The target is a radical SAM/SPASM domain-containing protein from Chromatiaceae, possibly only one domain of the full protein. Radical SAM enzymes typically use an iron-sulfur cluster and S-adenosylmethionine to start radical chemistry. The binder is a 65-residue minibinder. Structures and outcomes here are all computed, not measured: they are plausible predictions from a structural model that nobody has verified.

Target sequence: MNSVLDCVFIETTTACTRRCRFCTHYYHDIIPHFMHEDLFLKIMDDLRSIDYSGRLSFYMNGEPLLDRRLEKWVGIAKSSCPKALNFINTNGDLLTEARALDLFDSGLDAMKVNSYTEKVAEKIEGLMRTLPDRFRSKIIHNAVSGFDGWSSRGGVVKTAAQSQPRYPGPICPRPFRQLYIKVTGEVALCCTDDQCQHVMGDVRLKTVEEIWHGESFESVRHGFIGESKLPALCYRCDLEPSYQEVCEIRALFS

Starting binder sequence: QSPYYSSPREQYLADIKQLSEVLRDVVEIYLDVDDDDDEEVKEQLMKIIEALMEQILMLYELANQ

The predicted pose of the binder on its target:
């Protein structure tokens, strides 16, 4: 089936400084995990072998700045996949000007900062004012006003917002464009599958390319075009893809 | 088999070494966070430190079975 792998998420740690991310992990052990270096190197070798040119996102369900090795990971990624774009999403709790400069110097291409408190938001705005223009342009700051707009993550995260489960309607672009590698090497269905309810593969056993074109991904893709059933968490999902993404996927099948 | 397999004991000891380095890093982060900053951040870092210490002790016990 037609697909384009254009974003790979690598969960280098599950540790976090904020409670909401721990709440999605509360129903499992809350013991933090850090990806083993040999596993990270194996993932990079897999991506090098296909000359990967998409986005590399060094986060999923943890805070990447808790990983002091992050600059090393970015450097390895830049040398292994020189056409790829290196990206992180962070809550900014631990972000400093020095750390930001070190990350950009190591080859990070952009970061998004979602600050959860006014104090952190003020810190990030102050940091952006002191950064050279060439680095400031690589930071997108979003001051988060609360959890009301957050997804239920397939019904896993309990929020005060009215996140209603949705039945499948529009084609979800994630199984056609994105691959999510958990700290263990297991490949998750999407970023909301914190509990690994639907394991797509394991990069310790197969290459990233083999998993991307494997039976698990193909089964989900056929489910979204109405040829089979979807995983249970997709029927409970309240995330809507963008209109542009839906149009792009539909065009692959017309 | 792959030539890079280690015995279970050697695997546990390697994991302890890596987690000990991670623990040092998180402790340094904890010490660098100002006490007047976000109390939730300091509290979560301490929980992470405690969990890492428990993990290391568990691996040590497994390595000595």
């Amino acid at each position: 089936m037609n697909s384009v792998l254009d974003c790979v998420f690598i969960e280098t740690t599950t540790a976090c400084t904020r409670r909401c991310r721990f709440c999605t992990h509360y129903y499992h052990d809350i013991i933090p995990h850090f990806m083993h270096e040999d596993l990270f190197l194996k993932i990079m070798d897999d991506l090098r072998s296909i000359d990967y040119s998409g986005r590399l996102s060094f986060y999923m369900n943890g805070e990447p700045l808790l990983d002091r090795r992050l600059e090393k990971w970015v450097g390895i990624a830049k040398s292994s996949c020189p056409k790829a774009l290196n990206f992180i999403n962070t809550n900014g709790d631990l972000l400093t000007e020095a750390r930001a400069l070190d990350l950009f110097d190591s080859g990070l291409d952009a970061m998004k900062v979602n600050s959860y408190t006014e104090k952190v938001a003020e810190k990030i705005e102050g940091l952006m004012r002191t950064l050279p223009d060439r680095f400031r342009s690589k930071i997108i700051h979003n001051a988060v006003s609360g959890f009301d707009g957050w997804s239920s993550r397939g019904g896993v995260v309990k929020t005060a917002a009215q996140s209603q489960p949705r039945y499948p309607g529009p084609i979800c672009p994630r199984p056609f464009r994105q691959l999510y590698i958990k700290v263990t090497g297991e490949v998750a269905l999407c970023c909301t599958d914190d509990q690994c309810q639907h394991v797509m593969g394991d990069v310790r056993l197969k290459t990233v390319e083999e998993i991307w074109h494997g039976e698990s991904f193909e089964s989900v893709r056929h489910g979204f075009i109405g040829e089979s059933k979807l995983p249970a968490l997709c029927y409970r999902c309240d995330l809507e893809p963008s209109y542009q993404e839906v149009c792009e996927i539909r065009a692959l099948f017309s | 088999q792959s030539p890079y397999y280690s015995s279970p004991r050697e695997q546990y000891l390697a994991d302890i070494k890596q987690l000990s380095e991670v623990l040092r890093d998180v402790v340094e982060i904890y010490l660098d966070v100002d006490d007047d900053d976000d109390e939730e951040v300091k509290e979560q870092l301490m929980k992470i430190i405690e969990a890492l210490m428990e993990q290391i002790l568990m691996l040590y016990e497994l390595a000595n079975q």

The site on the target combines loops and helices. One loop runs through Ala15, Cys16, Thr17 and Arg18, and another from Ile31 to His36. Helical residues include Asp38, Leu39, Lys42, Leu65, Leu66, Arg69 and Lys119, with Arg68, Asp93, Leu94 and Arg204 in loops nearby. The surface is therefore mixed: greasy patches around Pro32, Phe34 and Leu66, and charges around them.

The binder meets this surface with two helices and the acidic loop between them. In helix 1, Gln18 contacts His36, Val22 contacts Phe34, and Ile29 reaches Leu66, Arg68 and Leu94. In the loop, Asp37 forms a salt bridge with Lys119 and Asp38 one with Arg18. In helix 2, Val41, Gln44 and Leu45 meet Thr17, while Ile48, Ala51, Leu52 and Gln55 cover the stretch from Ala15 to Pro32.

Each trial mutates the parent sequence, meaning the best design so far. Mutations are carried forward only when the result is predicted to beat that parent.

Trial 1 is Val26Leu, in helix 1 of the binder. Val26 makes only slight contact with the target's Phe34. In the Val26Leu variant, recognition of the target is predicted to be poorer, so the parent sequence keeps Val26. Leu26 actually gains contact with Phe34 and Leu66, while binder Gln55 loses its hydrogen bond to the backbone of Pro32. The larger side chain may be crowded here, though the contacts alone do not settle it.

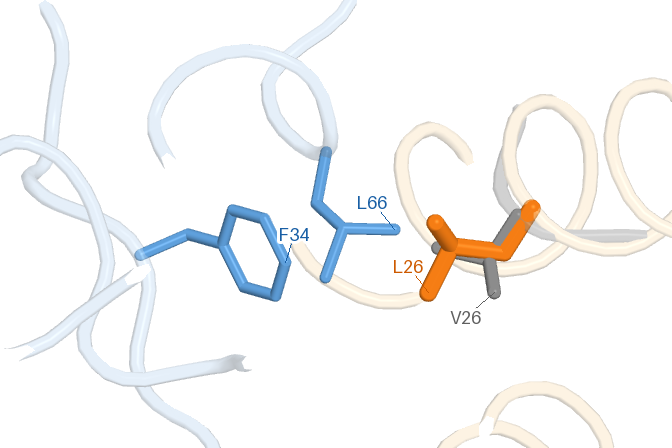
Close-up of Val26Leu, with the old side chain in gray, the new one in orange and target residues Phe34 and Leu66 in blue. Each close-up shows one of several predicted models, with close polar atoms joined by dashes; the description keeps to bonds found in a majority of the models.

Trial 2 combines Gln18His in helix 1 with Gln55Met in helix 2. Gln18 lies against His36; Gln55 touches Ile31 and hydrogen-bonds to the backbone of Pro32. Predicted affinity annotation (Gln18His, Gln55Met): no departure from the parent sequence, which stays unchanged. His18 contacts Phe34 and His36 and hydrogen-bonds to the backbone of Phe34, while Met55 contacts Ile31 and Pro32. The Asp37 salt bridge with Lys119 disappears, so gains and losses may offset each other.

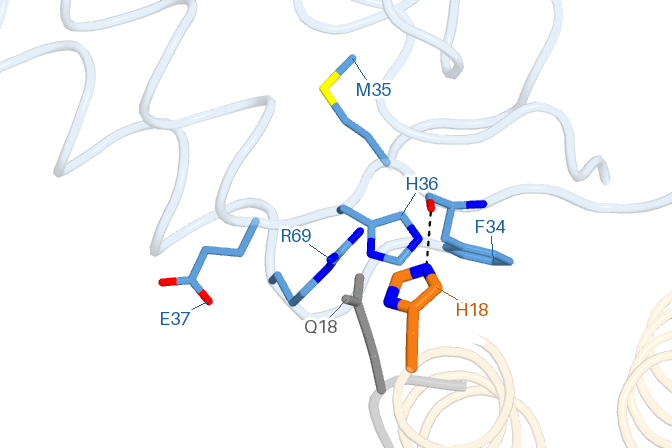
Close-up of Gln18His beside target residues Phe34, Met35, His36, Glu37 and Arg69.

Trial 3 is Leu45Phe, in helix 2, where Leu45 rests on Thr17. Flagging Leu45Phe — probably much looser than the parent sequence, by prediction, and it is not kept. Phe45 still contacts Thr17 and adds Leu66 and Leu94, so the listed contacts do not explain so large a drop. One possibility is that the bulky aromatic ring strains the fit between the helix and the target.

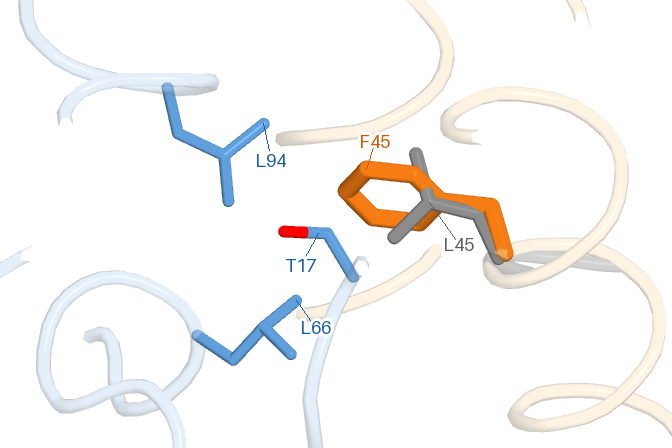
Close-up of Leu45Phe with target residues Thr17, Leu66 and Leu94.

Trial 4 pairs Val26Phe in helix 1 with Asp37Asn in the loop. Val26 only grazes Phe34, whereas Asp37 holds a salt bridge with Lys119. In the Val26Phe, Asp37Asn variant, recognition of the target is predicted to be poorer, and neither mutation is kept. Phe26 contacts Ala15, Phe34 and Leu66, but Asn37 makes only a faint contact with Lys119. The whole binder also shifts, and Gln18 and Ala51 lose their contacts with His36 and Pro32. Asparagine has no charge to offer the lysine, which may contribute, but the two mutations cannot be separated.

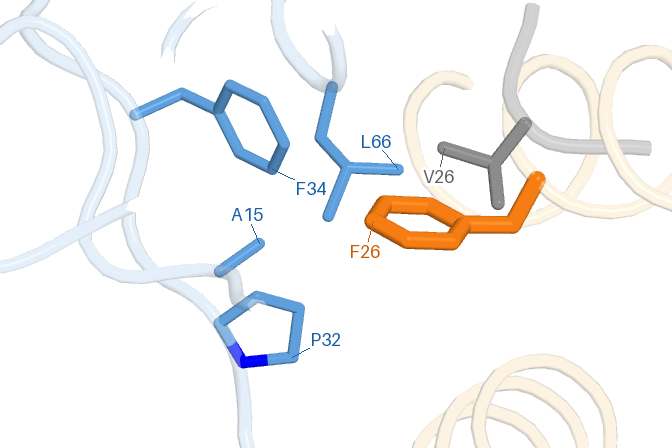
Close-up of Val26Phe near target residues Ala15, Pro32, Phe34 and Leu66.

Trial 5 is Asp38Ile, in the loop. Asp38 forms a salt bridge with the target's Arg18 but also sits close to Asp93, which carries the same negative charge. Predicted affinity annotation (Asp38Ile): no departure from the parent sequence, which keeps Asp38. Ile38 makes only light contact with Asp93 and Val120. Losing the attraction to Arg18 and the repulsion from Asp93 together may roughly cancel.

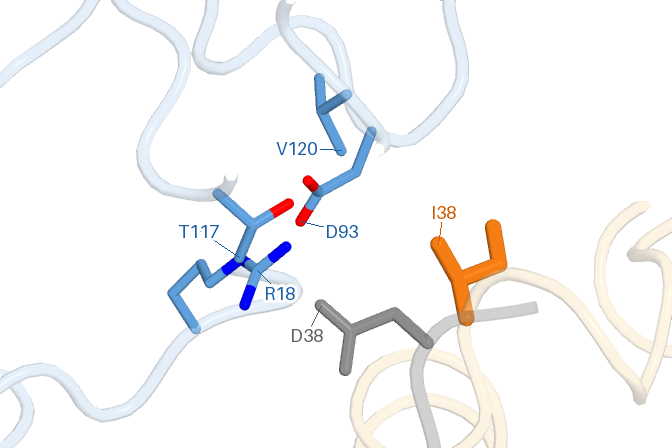
Close-up of Asp38Ile with target residues Arg18, Asp93, Thr117 and Val120.

Trial 6 is Ile29Thr, in helix 1. Ile29 contacts Leu66, Arg68 and Leu94. Flagging Ile29Thr — probably indistinguishable from the parent sequence, by prediction, and Ile29 stays. Thr29 keeps Leu94, gives up Leu66, and forms a hydrogen bond with Arg68. That polar contact may make up for the smaller nonpolar surface.

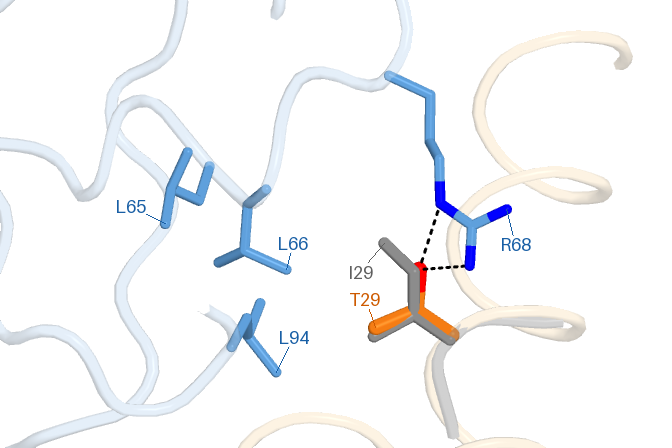
Close-up of Ile29Thr with target residues Leu65, Leu66, Arg68 and Leu94.

Trial 7 joins two mutations in helix 2, Gln44Asn and Gln55Ile. Gln44 contacts Thr17, and Gln55 touches Ile31 while hydrogen-bonding to the backbone of Pro32. In the Gln44Asn, Gln55Ile variant, recognition of the target is predicted to be poorer, and the parent sequence stands. Asn44 keeps Thr17 and adds a hydrogen bond to its backbone. Ile55 still meets Ile31 but has no polar group to replace the lost bond to Pro32. That loss may matter, though the pairing leaves the cause open.

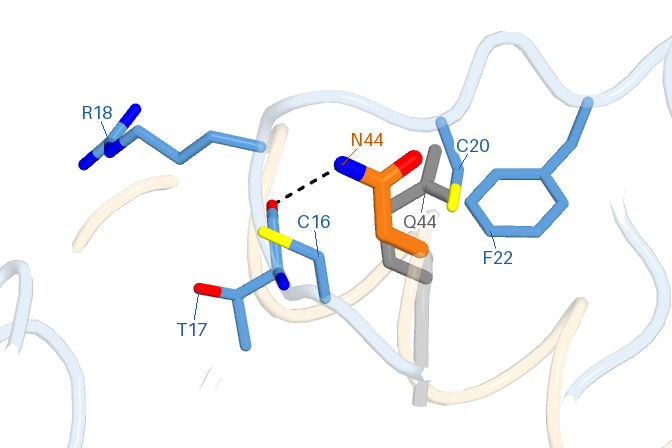
Close-up of Gln44Asn with target residues Cys16, Thr17, Arg18, Cys20 and Phe22.

Trial 8 is Asp38Gln, back in the loop where Asp38 pairs with Arg18 and crowds Asp93. Predicted affinity annotation (Asp38Gln): no departure from the parent sequence, so Asp38 remains. Gln38 gives up the salt bridge and hydrogen-bonds to the backbone of Asp93 instead. As with isoleucine, removing the charge loses an attraction and a repulsion at once, which may explain the even result.

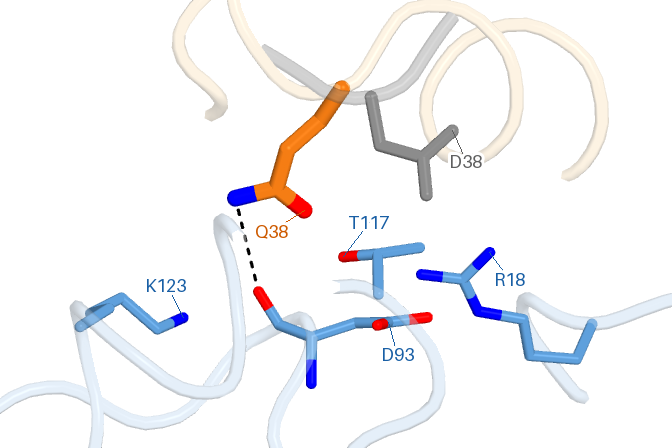
Close-up of Asp38Gln with target residues Arg18, Asp93, Thr117 and Lys123.

Trial 9 is Gln55Ser alone, near the end of the helix 2 interface, where Gln55 contacts Ile31 and hydrogen-bonds to the backbone of Pro32. Flagging Gln55Ser — probably looser than the parent sequence, by prediction, and Gln55 is retained. Ser55 has only a marginal contact with Ile31, and the hydrogen bond is gone. Serine is polar but shorter, so it may simply fail to reach.

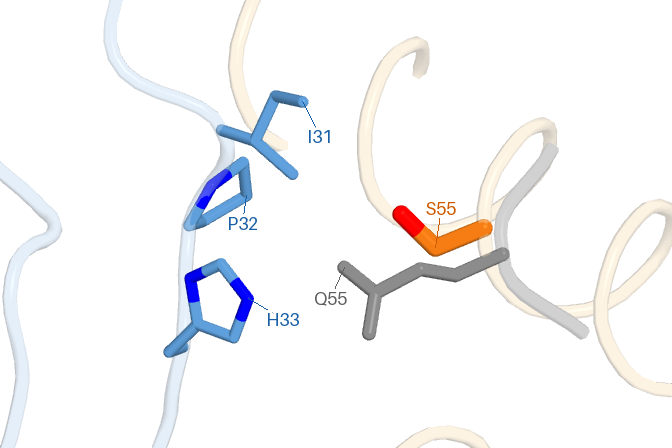
Close-up of Gln55Ser with target residues Ile31, Pro32 and His33.

Trial 10 combines Asp38Arg in the loop with Gln55Asp in helix 2. Asp38 has its salt bridge with Arg18, and Gln55 its contacts with Ile31 and Pro32. In the Asp38Arg, Gln55Asp variant, recognition of the target is predicted to be far poorer, and both mutations are dropped. Arg38 contacts Asp93 and hydrogen-bonds to its backbone, but now lies near Lys123, another positive charge. Asp55 turns to Ile30 and His33. The binder shifts, with Met58 and Leu59 gaining Ile30 as Ala51 loses Pro32. The reversed charge at 38 may hurt, but the blame cannot be divided.

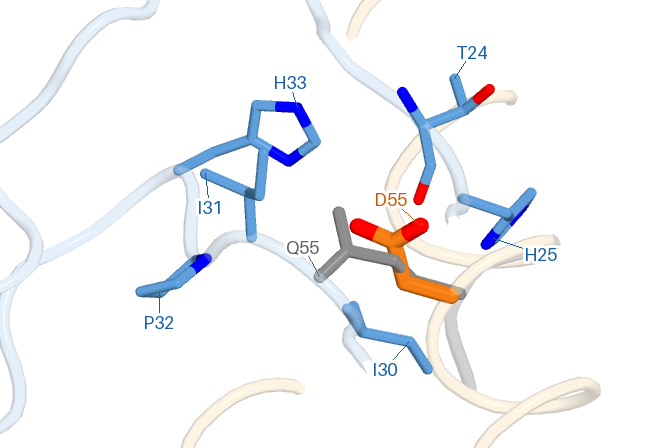
Close-up of Gln55Asp with target residues Thr24, His25, Ile30, Ile31, Pro32 and His33.

Trial 11 pairs Gln18Thr in helix 1 with Ile48Tyr in helix 2. Gln18 contacts His36; Ile48 sits against Ala15 and Pro32. Predicted affinity annotation (Gln18Thr, Ile48Tyr): a large decline from the parent sequence, which is left as it was. Thr18 has no lasting contact with the target. Tyr48 adds Ile30 and a hydrogen bond to the backbone of Cys16, yet the Asp37 salt bridge, the Ala51 contact and the Gln55 hydrogen bond all vanish. Tyrosine's bulk may disturb its neighbors, but the short Thr18 could share the cost.

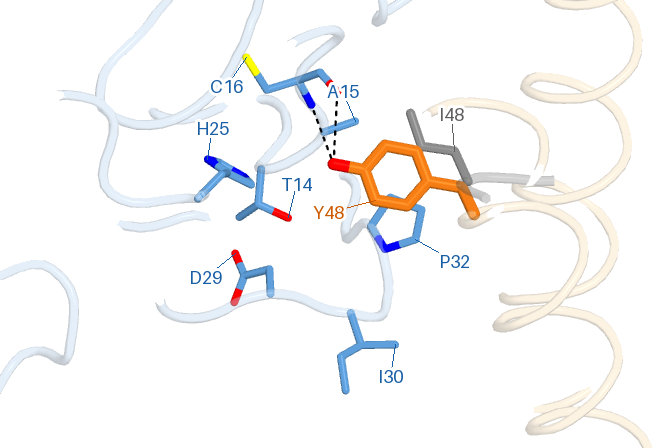
Close-up of Ile48Tyr with target residues Thr14, Ala15, Cys16, His25, Asp29, Ile30 and Pro32.

Trial 12 is Gln18Met, in helix 1, where Gln18 touches only His36. Flagging Gln18Met — probably tighter than the parent sequence, by prediction. The mutation is carried forward, and the parent sequence now has Met18. Met18 contacts Phe34 as well as His36, although the salt bridge between binder Glu28 and target Arg68 is no longer seen. A long nonpolar side chain plausibly suits the aromatic surface of Phe34.

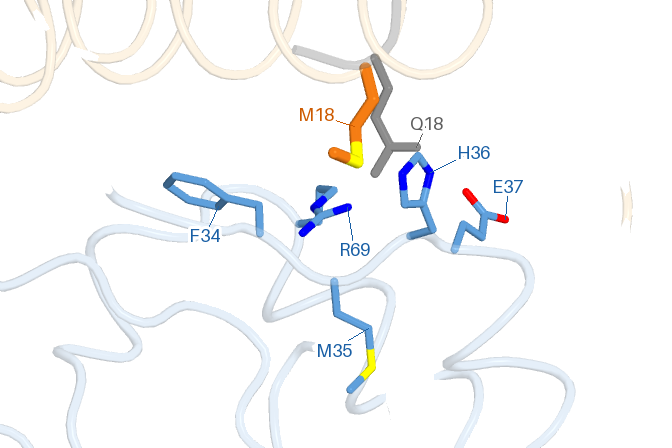
Close-up of Gln18Met with target residues Phe34, Met35, His36, Glu37 and Arg69.

Trial 13 is Asp15Phe, one turn earlier in helix 1. Asp15 makes a hydrogen bond with His36. In the Asp15Phe variant, recognition of the target is predicted to be far poorer, and Asp15 stays. Phe15 still lies against His36, and the Glu28 salt bridge with Arg68 returns, but the hydrogen bond is lost. Phenylalanine cannot replace that polar interaction, which may be part of the reason.

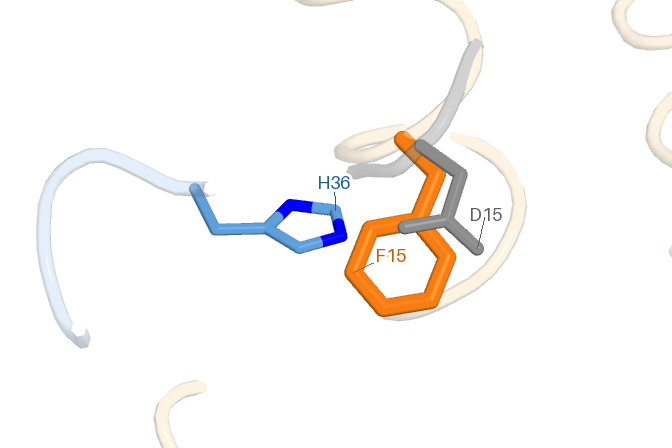
Close-up of Asp15Phe with target residue His36.

Trial 14 is Ile48Leu, in helix 2, where Ile48 contacts Ala15 and Pro32. Predicted affinity annotation (Ile48Leu): a decline from the parent sequence, which keeps Ile48. Leu48 holds both contacts and adds Leu66, so the contacts do not account for the result. The two side chains are equal in size but differ in shape, and that may matter in a close fit.

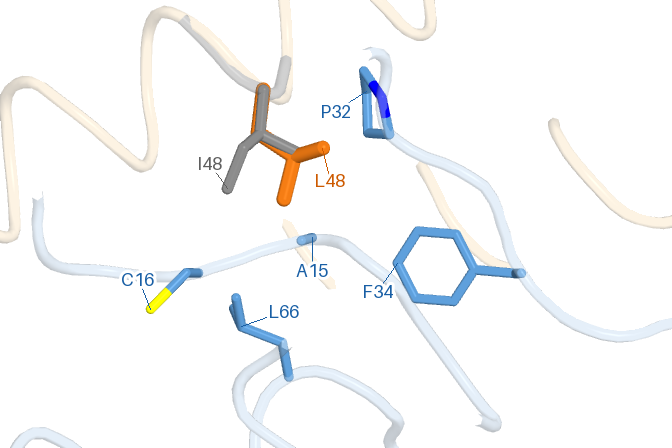
Close-up of Ile48Leu with target residues Ala15, Cys16, Pro32, Phe34 and Leu66.

Trial 15 joins Glu43Ala and Gln55Met in helix 2. Glu43 has no lasting contact with the target, while Gln55 hydrogen-bonds to the backbone of Pro32. Flagging Glu43Ala, Gln55Met — probably looser than the parent sequence, by prediction, and neither is kept. Ala43 also stays clear of the target. Met55 contacts Ile31 but cannot restore the side-chain hydrogen bond, a possible cost, though Glu43Ala is not excluded as a cause.

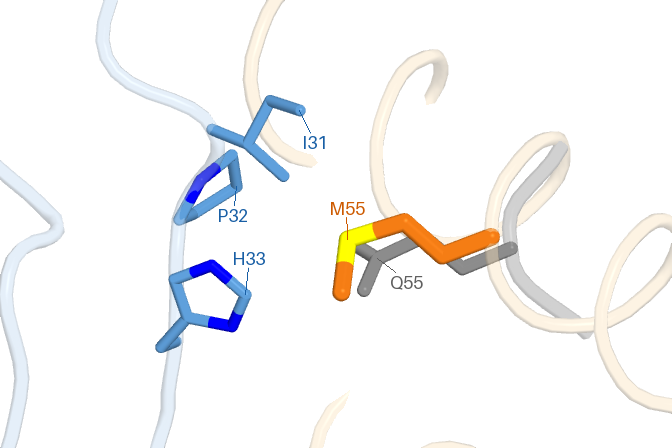
Close-up of Gln55Met with target residues Ile31, Pro32 and His33.

Trial 16 combines Tyr4Phe, in the loop before helix 1, with Met18Gln. Tyr4 makes light contact with Asp38, Leu39 and Lys42; Met18 covers Phe34 and His36. In the Tyr4Phe, Met18Gln variant, recognition of the target is predicted to be poorer, and the parent sequence keeps Tyr4 and Met18. Phe4 makes firmer contact with Asp38 and Lys42. Gln18 keeps His36 and hydrogen-bonds to the backbone of Phe34, but loses methionine's nonpolar contact with Phe34. That loss is a plausible reason, in line with trial 12.

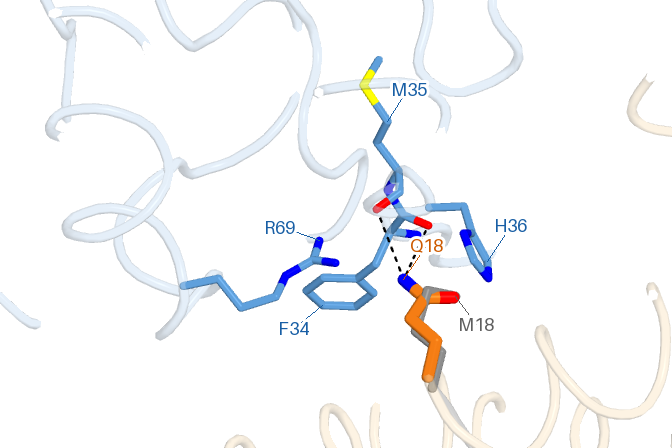
Close-up of Met18Gln with target residues Phe34, Met35, His36 and Arg69.

Trial 17 pairs Tyr4Phe with Gln44Asn in helix 2. Tyr4 has its light contacts with Asp38, Leu39 and Lys42, and Gln44 touches Thr17 and Arg19. Predicted affinity annotation (Tyr4Phe, Gln44Asn): an improvement over the parent sequence, so both mutations are carried forward. Phe4 now contacts Asp38, Leu39 and Lys42 firmly. Asn44 gives up Arg19 but keeps Thr17 and hydrogen-bonds to its backbone. A less polar ring and a new hydrogen bond could each help, but nothing here separates them.

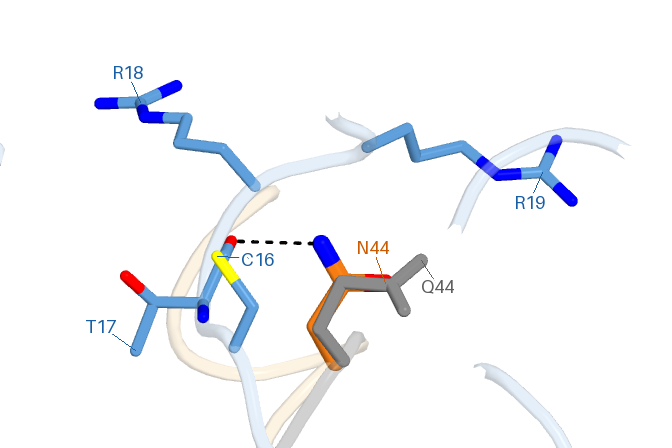
Close-up of Gln44Asn with target residues Cys16, Thr17, Arg18 and Arg19.

The best design overall is the product of trial 17. It carries Tyr4Phe, Gln18Met and Gln44Asn, and is predicted to bind better than the starting design, with a confidently modelled interface.

Final binder sequence: QSPFYSSPREQYLADIKMLSEVLRDVVEIYLDVDDDDDEEVKENLMKIIEALMEQILMLYELANQ

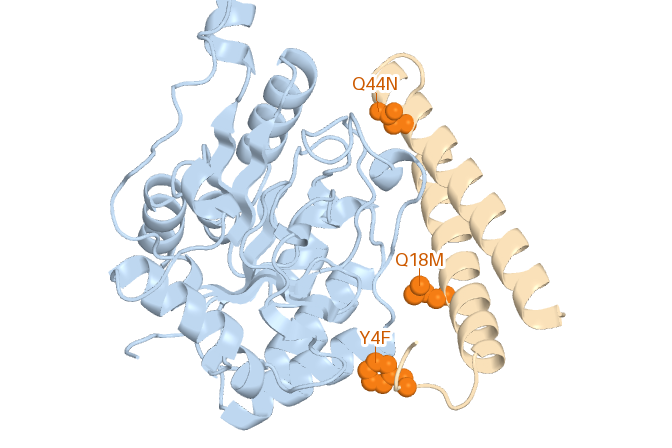
The whole final complex, with the target in pale blue, the binder in pale orange and the side chains that differ from the start as orange spheres.

What does this target want from a binder? At position 18, facing Phe34 and His36, the predictions favor a long nonpolar side chain: methionine beats glutamine when tested alone. At position 15, they favor keeping the aspartate that hydrogen-bonds to His36. Phenylalanine at 4 and asparagine at 44 are favored as a pair, over Asp38 to Lys42 and Thr17 respectively; each also appears in a poorer combination, so neither is proven alone.

Helix 2 needs a careful fit. The predictions favor leucine at 45 and isoleucine at 48, and they disfavor extra bulk at 45 even where it adds contacts. Valine at 26 also looks better than leucine, and probably than phenylalanine. At 55, glutamine remains the safest choice: serine is predicted to be worse, and the other replacements do no better than break even, always alongside a second mutation.

The acidic loop is more forgiving in places. Position 38 tolerates isoleucine or glutamine, while arginine appears only in a much poorer pair. Aspartate at 37 is worth keeping for Lys119, though its replacement was never tested alone. Position 29 accepts threonine as readily as isoleucine. The broader lesson is that more contacts do not guarantee a better prediction; what seems to count is a side chain whose size and polarity suit its particular neighbors.